Changing an antibody against a plasmid stabilization protein

The target was a plasmid stabilization protein from Pseudomonadota. Its site combined helical surfaces with neighbouring strands, offering hydrophobic side chains, exposed backbone and several charged residues.

Target sequence: MRHFFSAEALSDLQRLHDFIAQENPAAASHVARELLDGISGLRRFPRMGKRVVIAPEQQAPDEIRDWLTGNYIVRYLILDDRIIILRIWHGKEDRG

Starting antibody Fv: VH: EVQLVESGGGLVKPGGSLKLSCAASGFTVSSSILSWVRQTPEKRLEWVAMIIGFADRTYYPDSVKGRFTISRDNAKNTLYLQMSSLRSEDTAMYYCARGYTEKSVYYWGQGTLVTVSS VL: DIQMTQSPASQSASLGESVTITCLASQTISNHLAWYQQKPGKSPQLLIYAASNLEDGVPSRFSGSGSGTKFSFKISSLQAEDFVSYYCQQVFIVPYTFGGGTKLEIK

Backbone model:
């Protein structure tokens, strides 16, 4: 099972990196690498995140889950042969 | 103030190799997500490589995987595309571009032409 | 890979008319679609992101709509500078594929 990023998830990653990098660029890179490594690990246990219901009436083969790691929340979609990373937030952000 | 300037294009024979450079100014490649996009003579646009500069993660479509390598030199603030095993279908104008977000790819360079021909 | 089928490949129109360009995705991409304008000899410029949101500085005569697999791009009240090429791009999953383009020509 492979994982892929949406452009929105890449934008989130850039924003999160830039926030940390204002104070400590090396820490920002380290956090980004740790987060990306954890995301890669979702391929082994794709259902370890909490299920998210976006449209209660909707029936779909797809699953959307939130994986919580440290201070970050990763929202992803499980498909038959892949995982799509949809969003990445810091735990104190508004997840609009 | 943000600029991306591509160089290193030229004429190369099939099976050959070429290294493209993209000199960046106004931002740092080490803190950016950067891509290479090409435009064929038929005017089709094709994304061909991406690097998450602050984490050194790279991504490629199957059409170039194993033949193309995106990399960067933080000291020179420069992005590279190493191309090998070149084919005639790799003939294109190659652009470097800063970032893919839901909002934009904000800055594209002017491009450098690669021609793969006998 | 997600295939993006853009139509028409070319379109003629007169100043002041409206045109609609469509892109079909081979699988759902939600709203993760961008539209670009490309003038001759220039690199592409973003017009619309997330299917329907205008990039800052883009005139309001440009609009986009759709979600899932079918997307539309409309130019109302065509101006002389609008007779150039347009591309869609899906940004849902890598590889981020483009539509084949539409060349808009003055009648």
């Amino acid at each position: 099972m492979r994982h892929f990023f949406s452009a929105e998830a890449l934008s989130d990653l850039q924003r999160l990196h830039d926030f940390i990098a204002q104070e400590n660029p090396a820490a920002a890179s380290h956090v980004a690498r740790e987060l990306l490594d954890g995301i890669s690990g979702l391929r082994r246990f794709p259902r370890m995140g909490k299920r998210v219901v976006i449209a209660p009436e909707q029936q779909a083969p797809d699953e959307i889950r939130d994986w919580l790691t440290g201070n970050y929340i990763v929202r992803y979609l499980i498909l038959d042969d892949r995982i799509i990373i949809l969003r990445i937030w810091h735990g104190k952000e508004d997840r609009g | 103030e943000v600029q991306l300037v591509e160089s290193g294009g030229g004429l190369v024979k099939p099976g050959g190799s070429l290294k493209l450079s993209c000199a960046a100014s106004g931002f740092t490649v080490s803190s950016s997500i950067l891509s290479w996009v090409r435009q064929t003579p038929e005017k089709r646009l094709e994304w061909v490589a991406m690097i998450i500069g602050f984490a050194d993660r790279t991504y490629y479509p199957d059409s170039v995987k194993g033949r193309f390598t995106i990399s960067r030199d933080n000291a020179k603030n420069t992005l590279y595309l190493q191309m090998s095993s070149l084919r005639s279908e790799d003939t294109a104008m190659y652009y470097c571009a800063r970032g893919y977000t839901e909002k934009s790819v904000y800055y594209w360079g002017q491009g450098t032409l690669v021609t793969v021909s006998s | 890979d997600i295939q993006m089928t853009q139509s028409p490949a070319s379109q003629s129109a007169s100043l002041g008319e409206s045109v609609t360009i469509t892109c079909l995705a081979s699988q759902t991409i939600s709203n993760h679609l961008a539209w670009y304008q490309q003038k001759p000899g220039k690199s592409p410029q973003l017009l619309i992101y997330a299917a329907s949101n205008l990039e800052d500085g883009v005139p309001s005569r440009f609009s986009g709509s759709g979600s899932g697999t079918k997307f539309s791009f409309k130019i109302s009240s065509l101006q002389a500078e609008d007779f150039v090429s347009y591309y869609c791009q899906q940004v849902f999953i890598v590889p981020y594929t483009f539509g084949g383009g539409t060349k808009l020509e003055i009648k």

H: and L: mark the antibody's heavy and light chains, each numbered sequentially, and residues without a prefix belong to the target. All structures and outcomes here came from computed predictions, not from measurements of binding.

The first mutant carried H:A55W in CDR-H2, where alanine only grazed Ala32, Arg33 and Leu36. The modelled interface deteriorated sharply, and the starting design stayed. Tryptophan reached Phe5, Leu13, Ala32 and Leu36, but H:Ile52 lost Leu36, H:Phe54 its backbone hydrogen bond to Ser29, and H:Arg57 its salt bridge to Asp37. The large ring probably found room by displacing its neighbours.

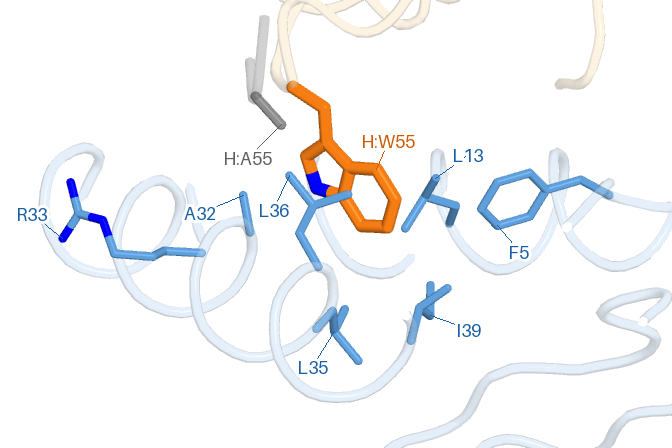
H:A55W, with the old side chain gray, the new one orange, and target residues including Phe5, Leu13 and Leu36 blue. Here and below, any dashes link polar atoms that lie close in one sampled model; the text counts only contacts that most of the models share.

Next came L:V94Q in CDR-L3, replacing a valine that brushed Phe4 and Phe5. The modelled interface improved, making this the best design so far. Glutamine rested against both phenylalanines and hydrogen-bonded to the backbone of Phe5. Its extra reach and its amide apparently suited a strand whose backbone a valine side chain could not satisfy.

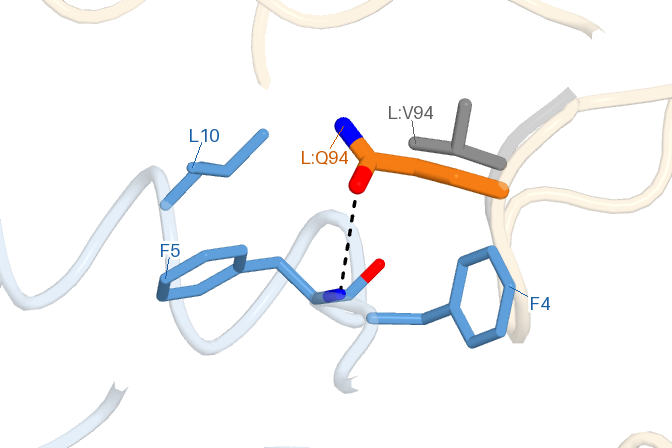
L:V94Q beside target Phe4, Phe5 and Leu10.

H:F54Q replaced a CDR-H2 phenylalanine that lay against Leu13, Gln14, His17 and Ala32 and made a backbone hydrogen bond to Ser29. A large deterioration of the modelled interface followed, and the change was dropped. No reliable arrangement of the complex emerged, so the new contacts were unknown. Losing a broad hydrophobic face against the helices was a plausible cause.

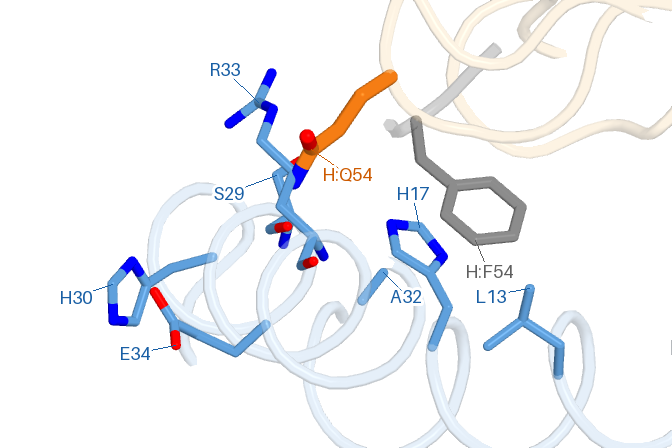
H:F54Q laid onto the earlier design's pose, near target Leu13, His17, Ser29 and Ala32.

In the same loop, H:R57F replaced the arginine that touched Leu36 and paired with Asp37. This improved the modelled interface and was carried forward with L:V94Q. Phenylalanine contacted both Phe5 and Leu36, while H:Tyr59 shifted from Phe5 to Phe4. Covering this hydrophobic patch seemed to outweigh both the lost salt bridge and a new approach of H:Arg72 to the similarly charged Arg33.

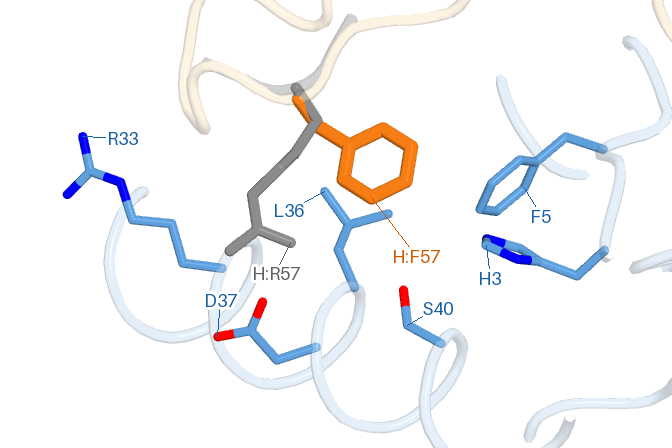
H:R57F among target Phe5, Leu36 and Asp37.

Over in CDR-H1, H:S31D changed a serine with a backbone hydrogen bond to Gln14. The modelled interface held about level, so serine stayed. Aspartate kept that bond and added contact with His17, while H:Tyr100 lost its contacts with Leu10 and Ser11. A bond made through the backbone need not depend on the side chain, which may explain the tolerance.

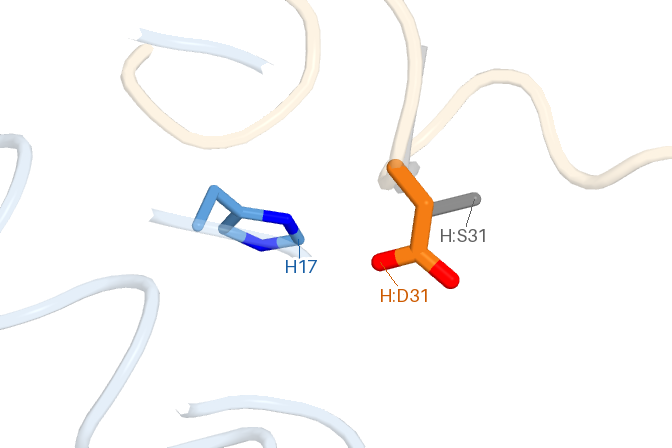
H:S31D next to target His17.

H:I52L moved a branch in the CDR-H2 side chain that sat against Leu13 and Leu36. Compared with the best design so far, the modelled interface deteriorated, and isoleucine was retained. Leucine kept Leu36 but lost Leu13, and L:Gln94 lost its packing against Phe5. With size and hydrophobicity nearly identical, shape was the likely difference.

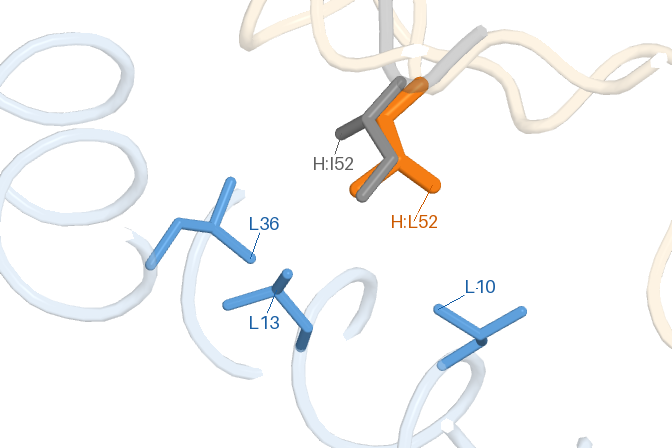
H:I52L with target Leu10, Leu13 and Leu36.

H:A55W then returned on the updated design, in which the alanine leaned on Arg33. The modelled interface deteriorated severely, and alanine remained. Tryptophan spread across Phe5, Leu13, Ala32, Leu35, Leu36 and Ile39, but H:Ile52 lost Leu36, H:Phe54 lost Ala32, and H:Asp62 lost its salt bridge to Arg2. In both backgrounds, the ring's own contacts apparently came at the expense of the surrounding fit.

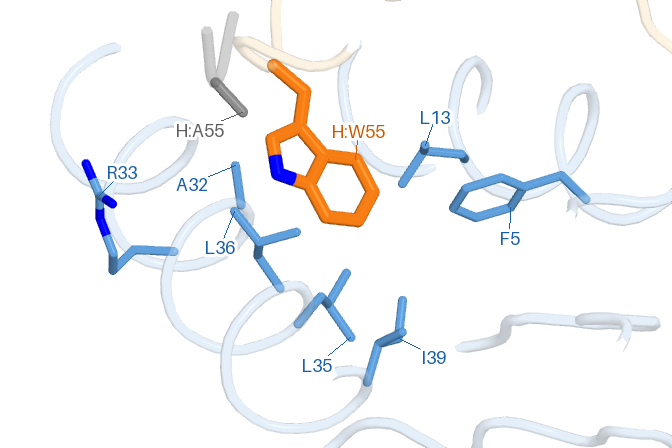
H:A55W in the updated design, near target Phe5, Leu13, Ala32 and Leu36.

H:F54Y added a hydroxyl to the ring lying against Leu13, Gln14, His17 and Ala32. This left the modelled interface essentially unchanged, and phenylalanine was kept. Tyrosine preserved that packing, although the backbone bond to Ser29 disappeared, as did the H:Tyr100 contacts with Leu10 and Ser11. Set beside the glutamine mutant, this suggested that the ring mattered more than the Ser29 bond.

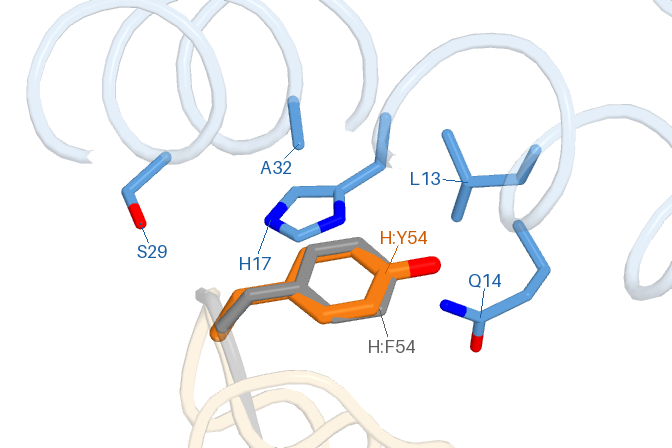
H:F54Y beside target Leu13, Gln14, His17 and Ala32.

H:I52V shortened the isoleucine touching Leu13 and Leu36. The modelled interface was much the same, and the change was not adopted. Valine held Leu13 and gave up Leu36, the reverse of leucine. Valine and isoleucine both branch next to the backbone, so that shape may have preserved the more important contact, with Leu13.

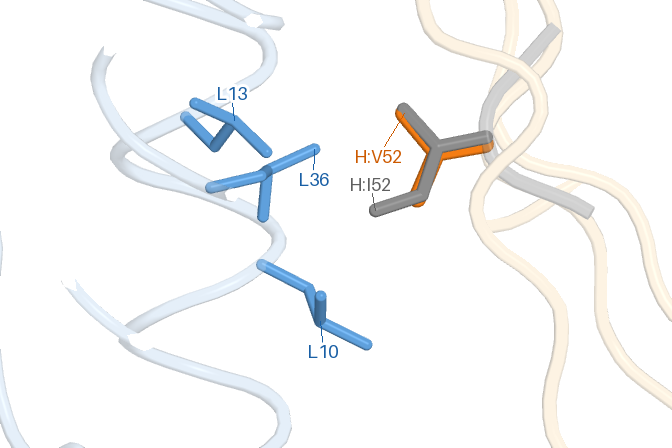
H:I52V near target Leu10, Leu13 and Leu36.

The next mutant combined H:I33T in CDR-H1 with H:T101W in CDR-H3, where the old residues touched Leu10 and Ser11 respectively. Together they made the modelled interface deteriorate greatly, and neither was kept. H:Thr33 only skimmed Gln14, H:Trp101 met Ala7, and H:Tyr100 lost its backbone bond to Ser11. Less hydrophobic cover from CDR-H1 or more bulk in CDR-H3 could have been responsible, but the effects could not be separated.

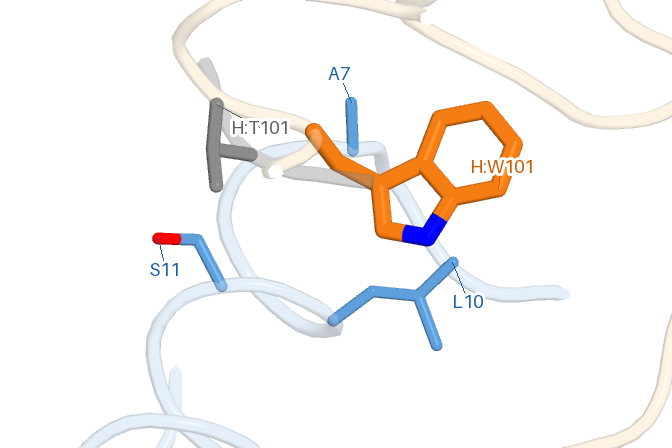
H:T101W with target Ala7, Leu10 and Ser11.

Another mutant paired L:H32Q in CDR-L1 with L:I93Q in CDR-L3. The histidine had rested on Glu8, and the isoleucine on Phe4 and Ile84. The modelled interface improved, and both changes joined the best design so far. L:Gln32 hardly reached Glu8, whereas L:Gln93 kept the old contacts and added packing and a hydrogen bond with Arg82. L:Phe92 also gained Leu77 and Ile84, and H:Tyr100 gained Ala7. The Arg82 bond offered an attractive explanation, though neither change was tested alone.

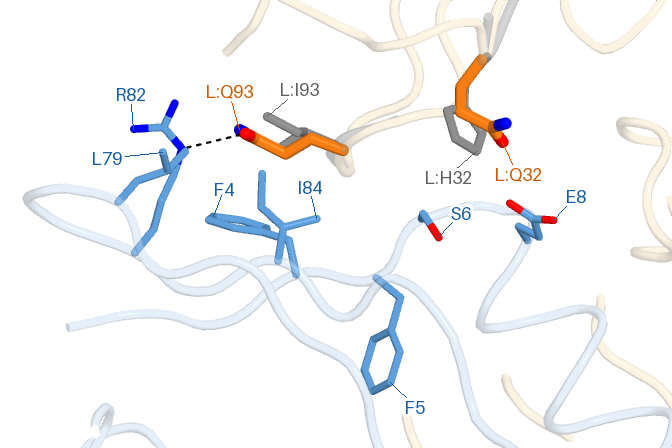
L:I93Q and L:H32Q among target Phe4, Glu8, Arg82 and Ile84.

L:Y96R replaced a CDR-L3 tyrosine that contacted Ser6, Ala7 and Leu10 and hydrogen-bonded to the backbones of Phe5 and Ala7. With arginine the modelled interface deteriorated, so tyrosine stayed. Of those contacts only the Phe5 bond survived, and elsewhere H:Ile33 lost its backbone bond to Gln14. A flexible, charged side chain could still donate a hydrogen bond, but seemingly could not replace the ring's packing.

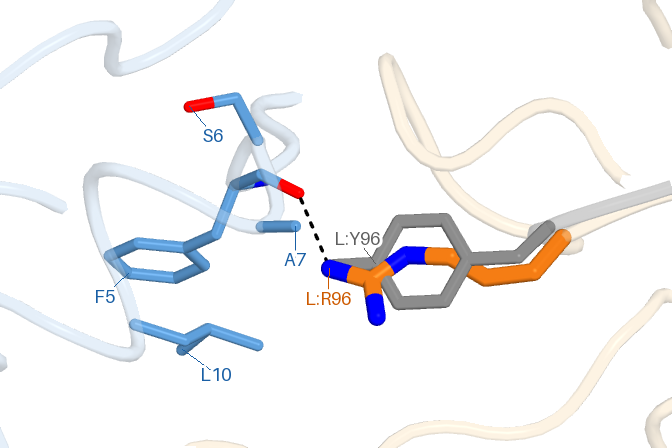
L:Y96R beside target Phe5, Ser6, Ala7 and Leu10.

H:Y100F removed the hydroxyl from a CDR-H3 tyrosine that lay on Ala7 and Leu10 and had a backbone hydrogen bond to Ser11. The modelled interface neither improved nor deteriorated appreciably, and tyrosine remained. Phenylalanine kept the packing without the Ser11 bond, suggesting that neither this bond nor the hydroxyl contributed much.

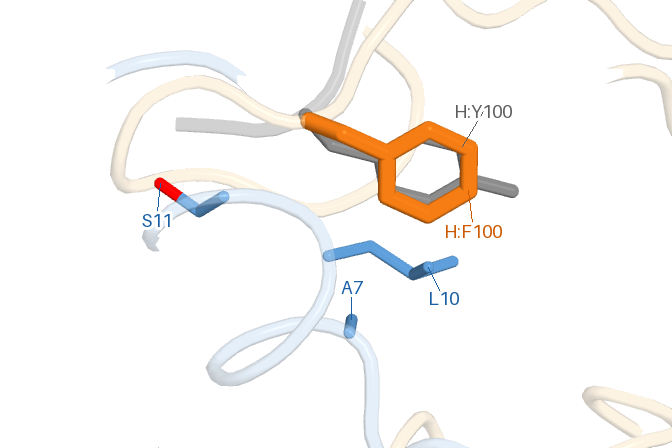
H:Y100F near target Ala7, Leu10 and Ser11.

H:F57K exchanged the ring covering Phe5 and Leu36 for lysine. The deterioration of the modelled interface was large, and phenylalanine stayed. The antibody could not be placed with confidence, leaving no contacts to interpret. Lysine probably supplied neither the ring's hydrophobic surface nor the reach and flat, charged end with which the original arginine had met Asp37.

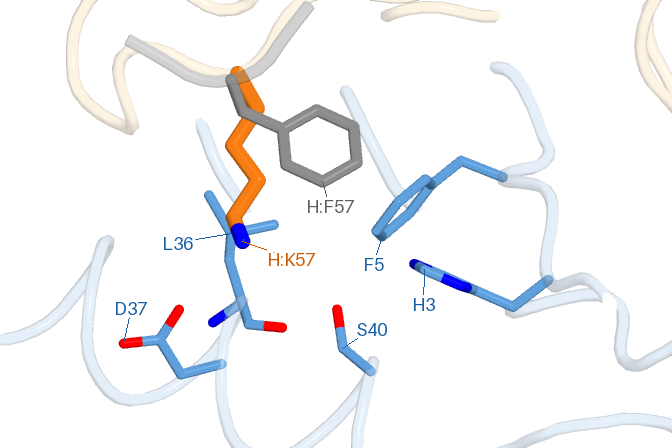
H:F57K laid onto the earlier design's pose, near target Phe5, Leu36 and Asp37.

L:Q93I and L:Q94V together restored two starting residues. The glutamines had covered Phe4, Phe5, Arg82 and Ile84, with hydrogen bonds to Arg82 and the Phe5 backbone. The modelled interface deteriorated steeply, so both glutamines were retained. Isoleucine touched only Ile84 and valine only Phe4. Both bonds vanished, along with one from L:Gln27 to Arg82. Since L:Gln32 was still present, this supported the value of the CDR-L3 pair without dividing the credit between them.

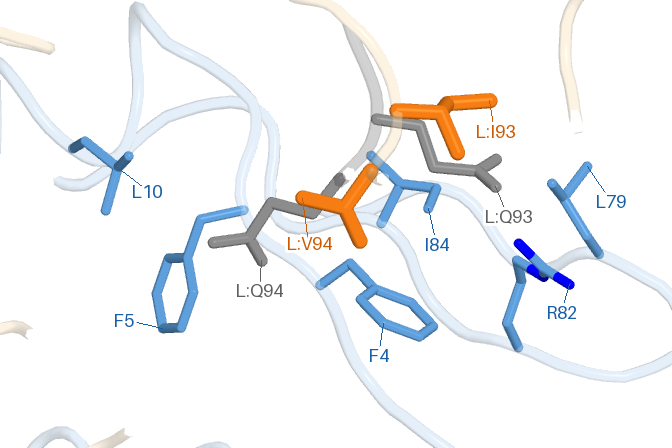
L:Q93I and L:Q94V with target Phe4, Phe5, Arg82 and Ile84.

H:T101M changed the CDR-H3 threonine, which now made a backbone hydrogen bond to Ser11. The modelled interface stayed roughly level, and the change was left behind. Methionine found no consistent partner, while H:Ala55 gained a backbone bond to Arg33 and H:Phe57 reached His3. Either the threonine contributed little or those gains offset its loss.

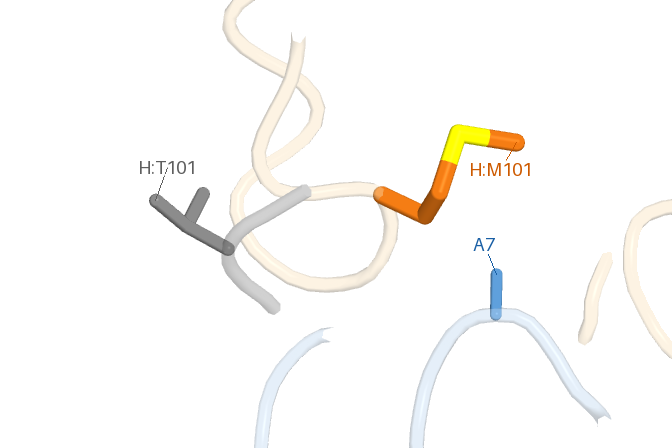
H:T101M near target Ala7, with the old binder laid onto the new pose.

H:F54P and H:Y59L came together in CDR-H2, replacing the phenylalanine against Leu13, Gln14, His17 and Ala32 and the tyrosine against Phe4. The modelled interface deteriorated drastically, and both changes were discarded. The prediction gave no trustworthy placement, so contacts could not explain the result. Proline removed an aromatic face and may have distorted the loop, but the leucine could also have contributed.

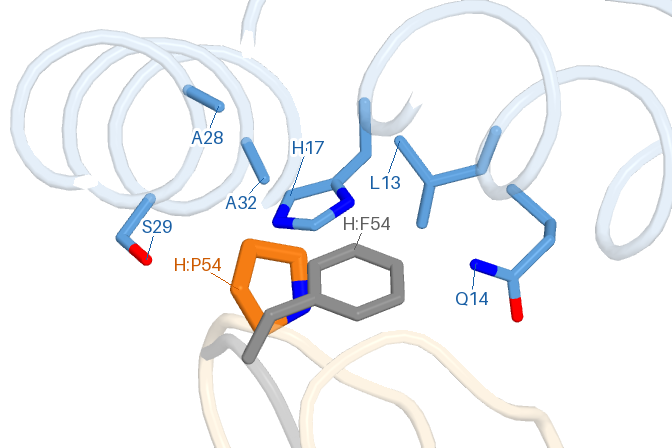
H:F54P laid onto the earlier design's pose, near target Leu13, Gln14, His17 and Ala32.

The best design overall carried H:R57F, L:H32Q, L:I93Q and L:V94Q. Its modelled interface was confidently predicted and greatly improved over the start.

Final sequence: VH: EVQLVESGGGLVKPGGSLKLSCAASGFTVSSSILSWVRQTPEKRLEWVAMIIGFADFTYYPDSVKGRFTISRDNAKNTLYLQMSSLRSEDTAMYYCARGYTEKSVYYWGQGTLVTVSS VL: DIQMTQSPASQSASLGESVTITCLASQTISNQLAWYQQKPGKSPQLLIYAASNLEDGVPSRFSGSGSGTKFSFKISSLQAEDFVSYYCQQVFQQPYTFGGGTKLEIK

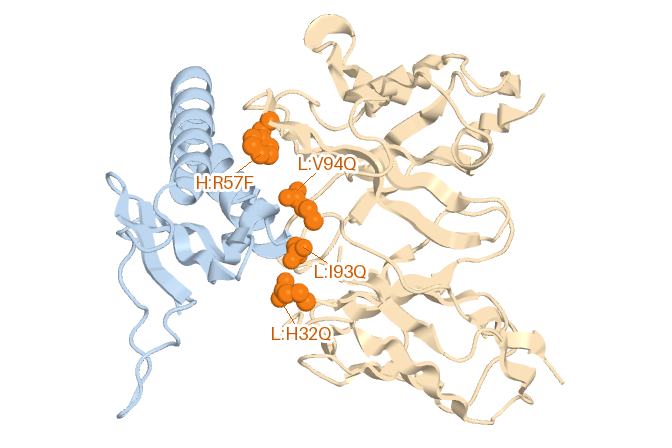
The whole final complex, with the target pale blue, the binder pale orange, and side chains that differ from the start as orange spheres.

For this target, the predictions favored hydrophobic cover on the helices and well-placed hydrogen bonds along the strands. On the heavy chain, that meant phenylalanine or tyrosine at H:54 against Leu13 and His17, phenylalanine at H:57 across Phe5 and Leu36, and isoleucine or valine at H:52 to reach Leu13. Either aromatic ring tried at H:100 served against Ala7 and Leu10. On the light chain, they favored glutamines at L:93 and L:94, combining packing with bonds to Arg82 and the Phe5 backbone, and tyrosine at L:96.

The predictions disfavored tryptophan in place of the small H:Ala55, leucine at H:52, loss of the aromatic ring at H:54, and positively charged side chains at H:57 or L:96. They also went against H:I33T combined with H:T101W. Extra contacts alone were not enough, and they seemed most useful when the neighbouring residues could keep their own fit.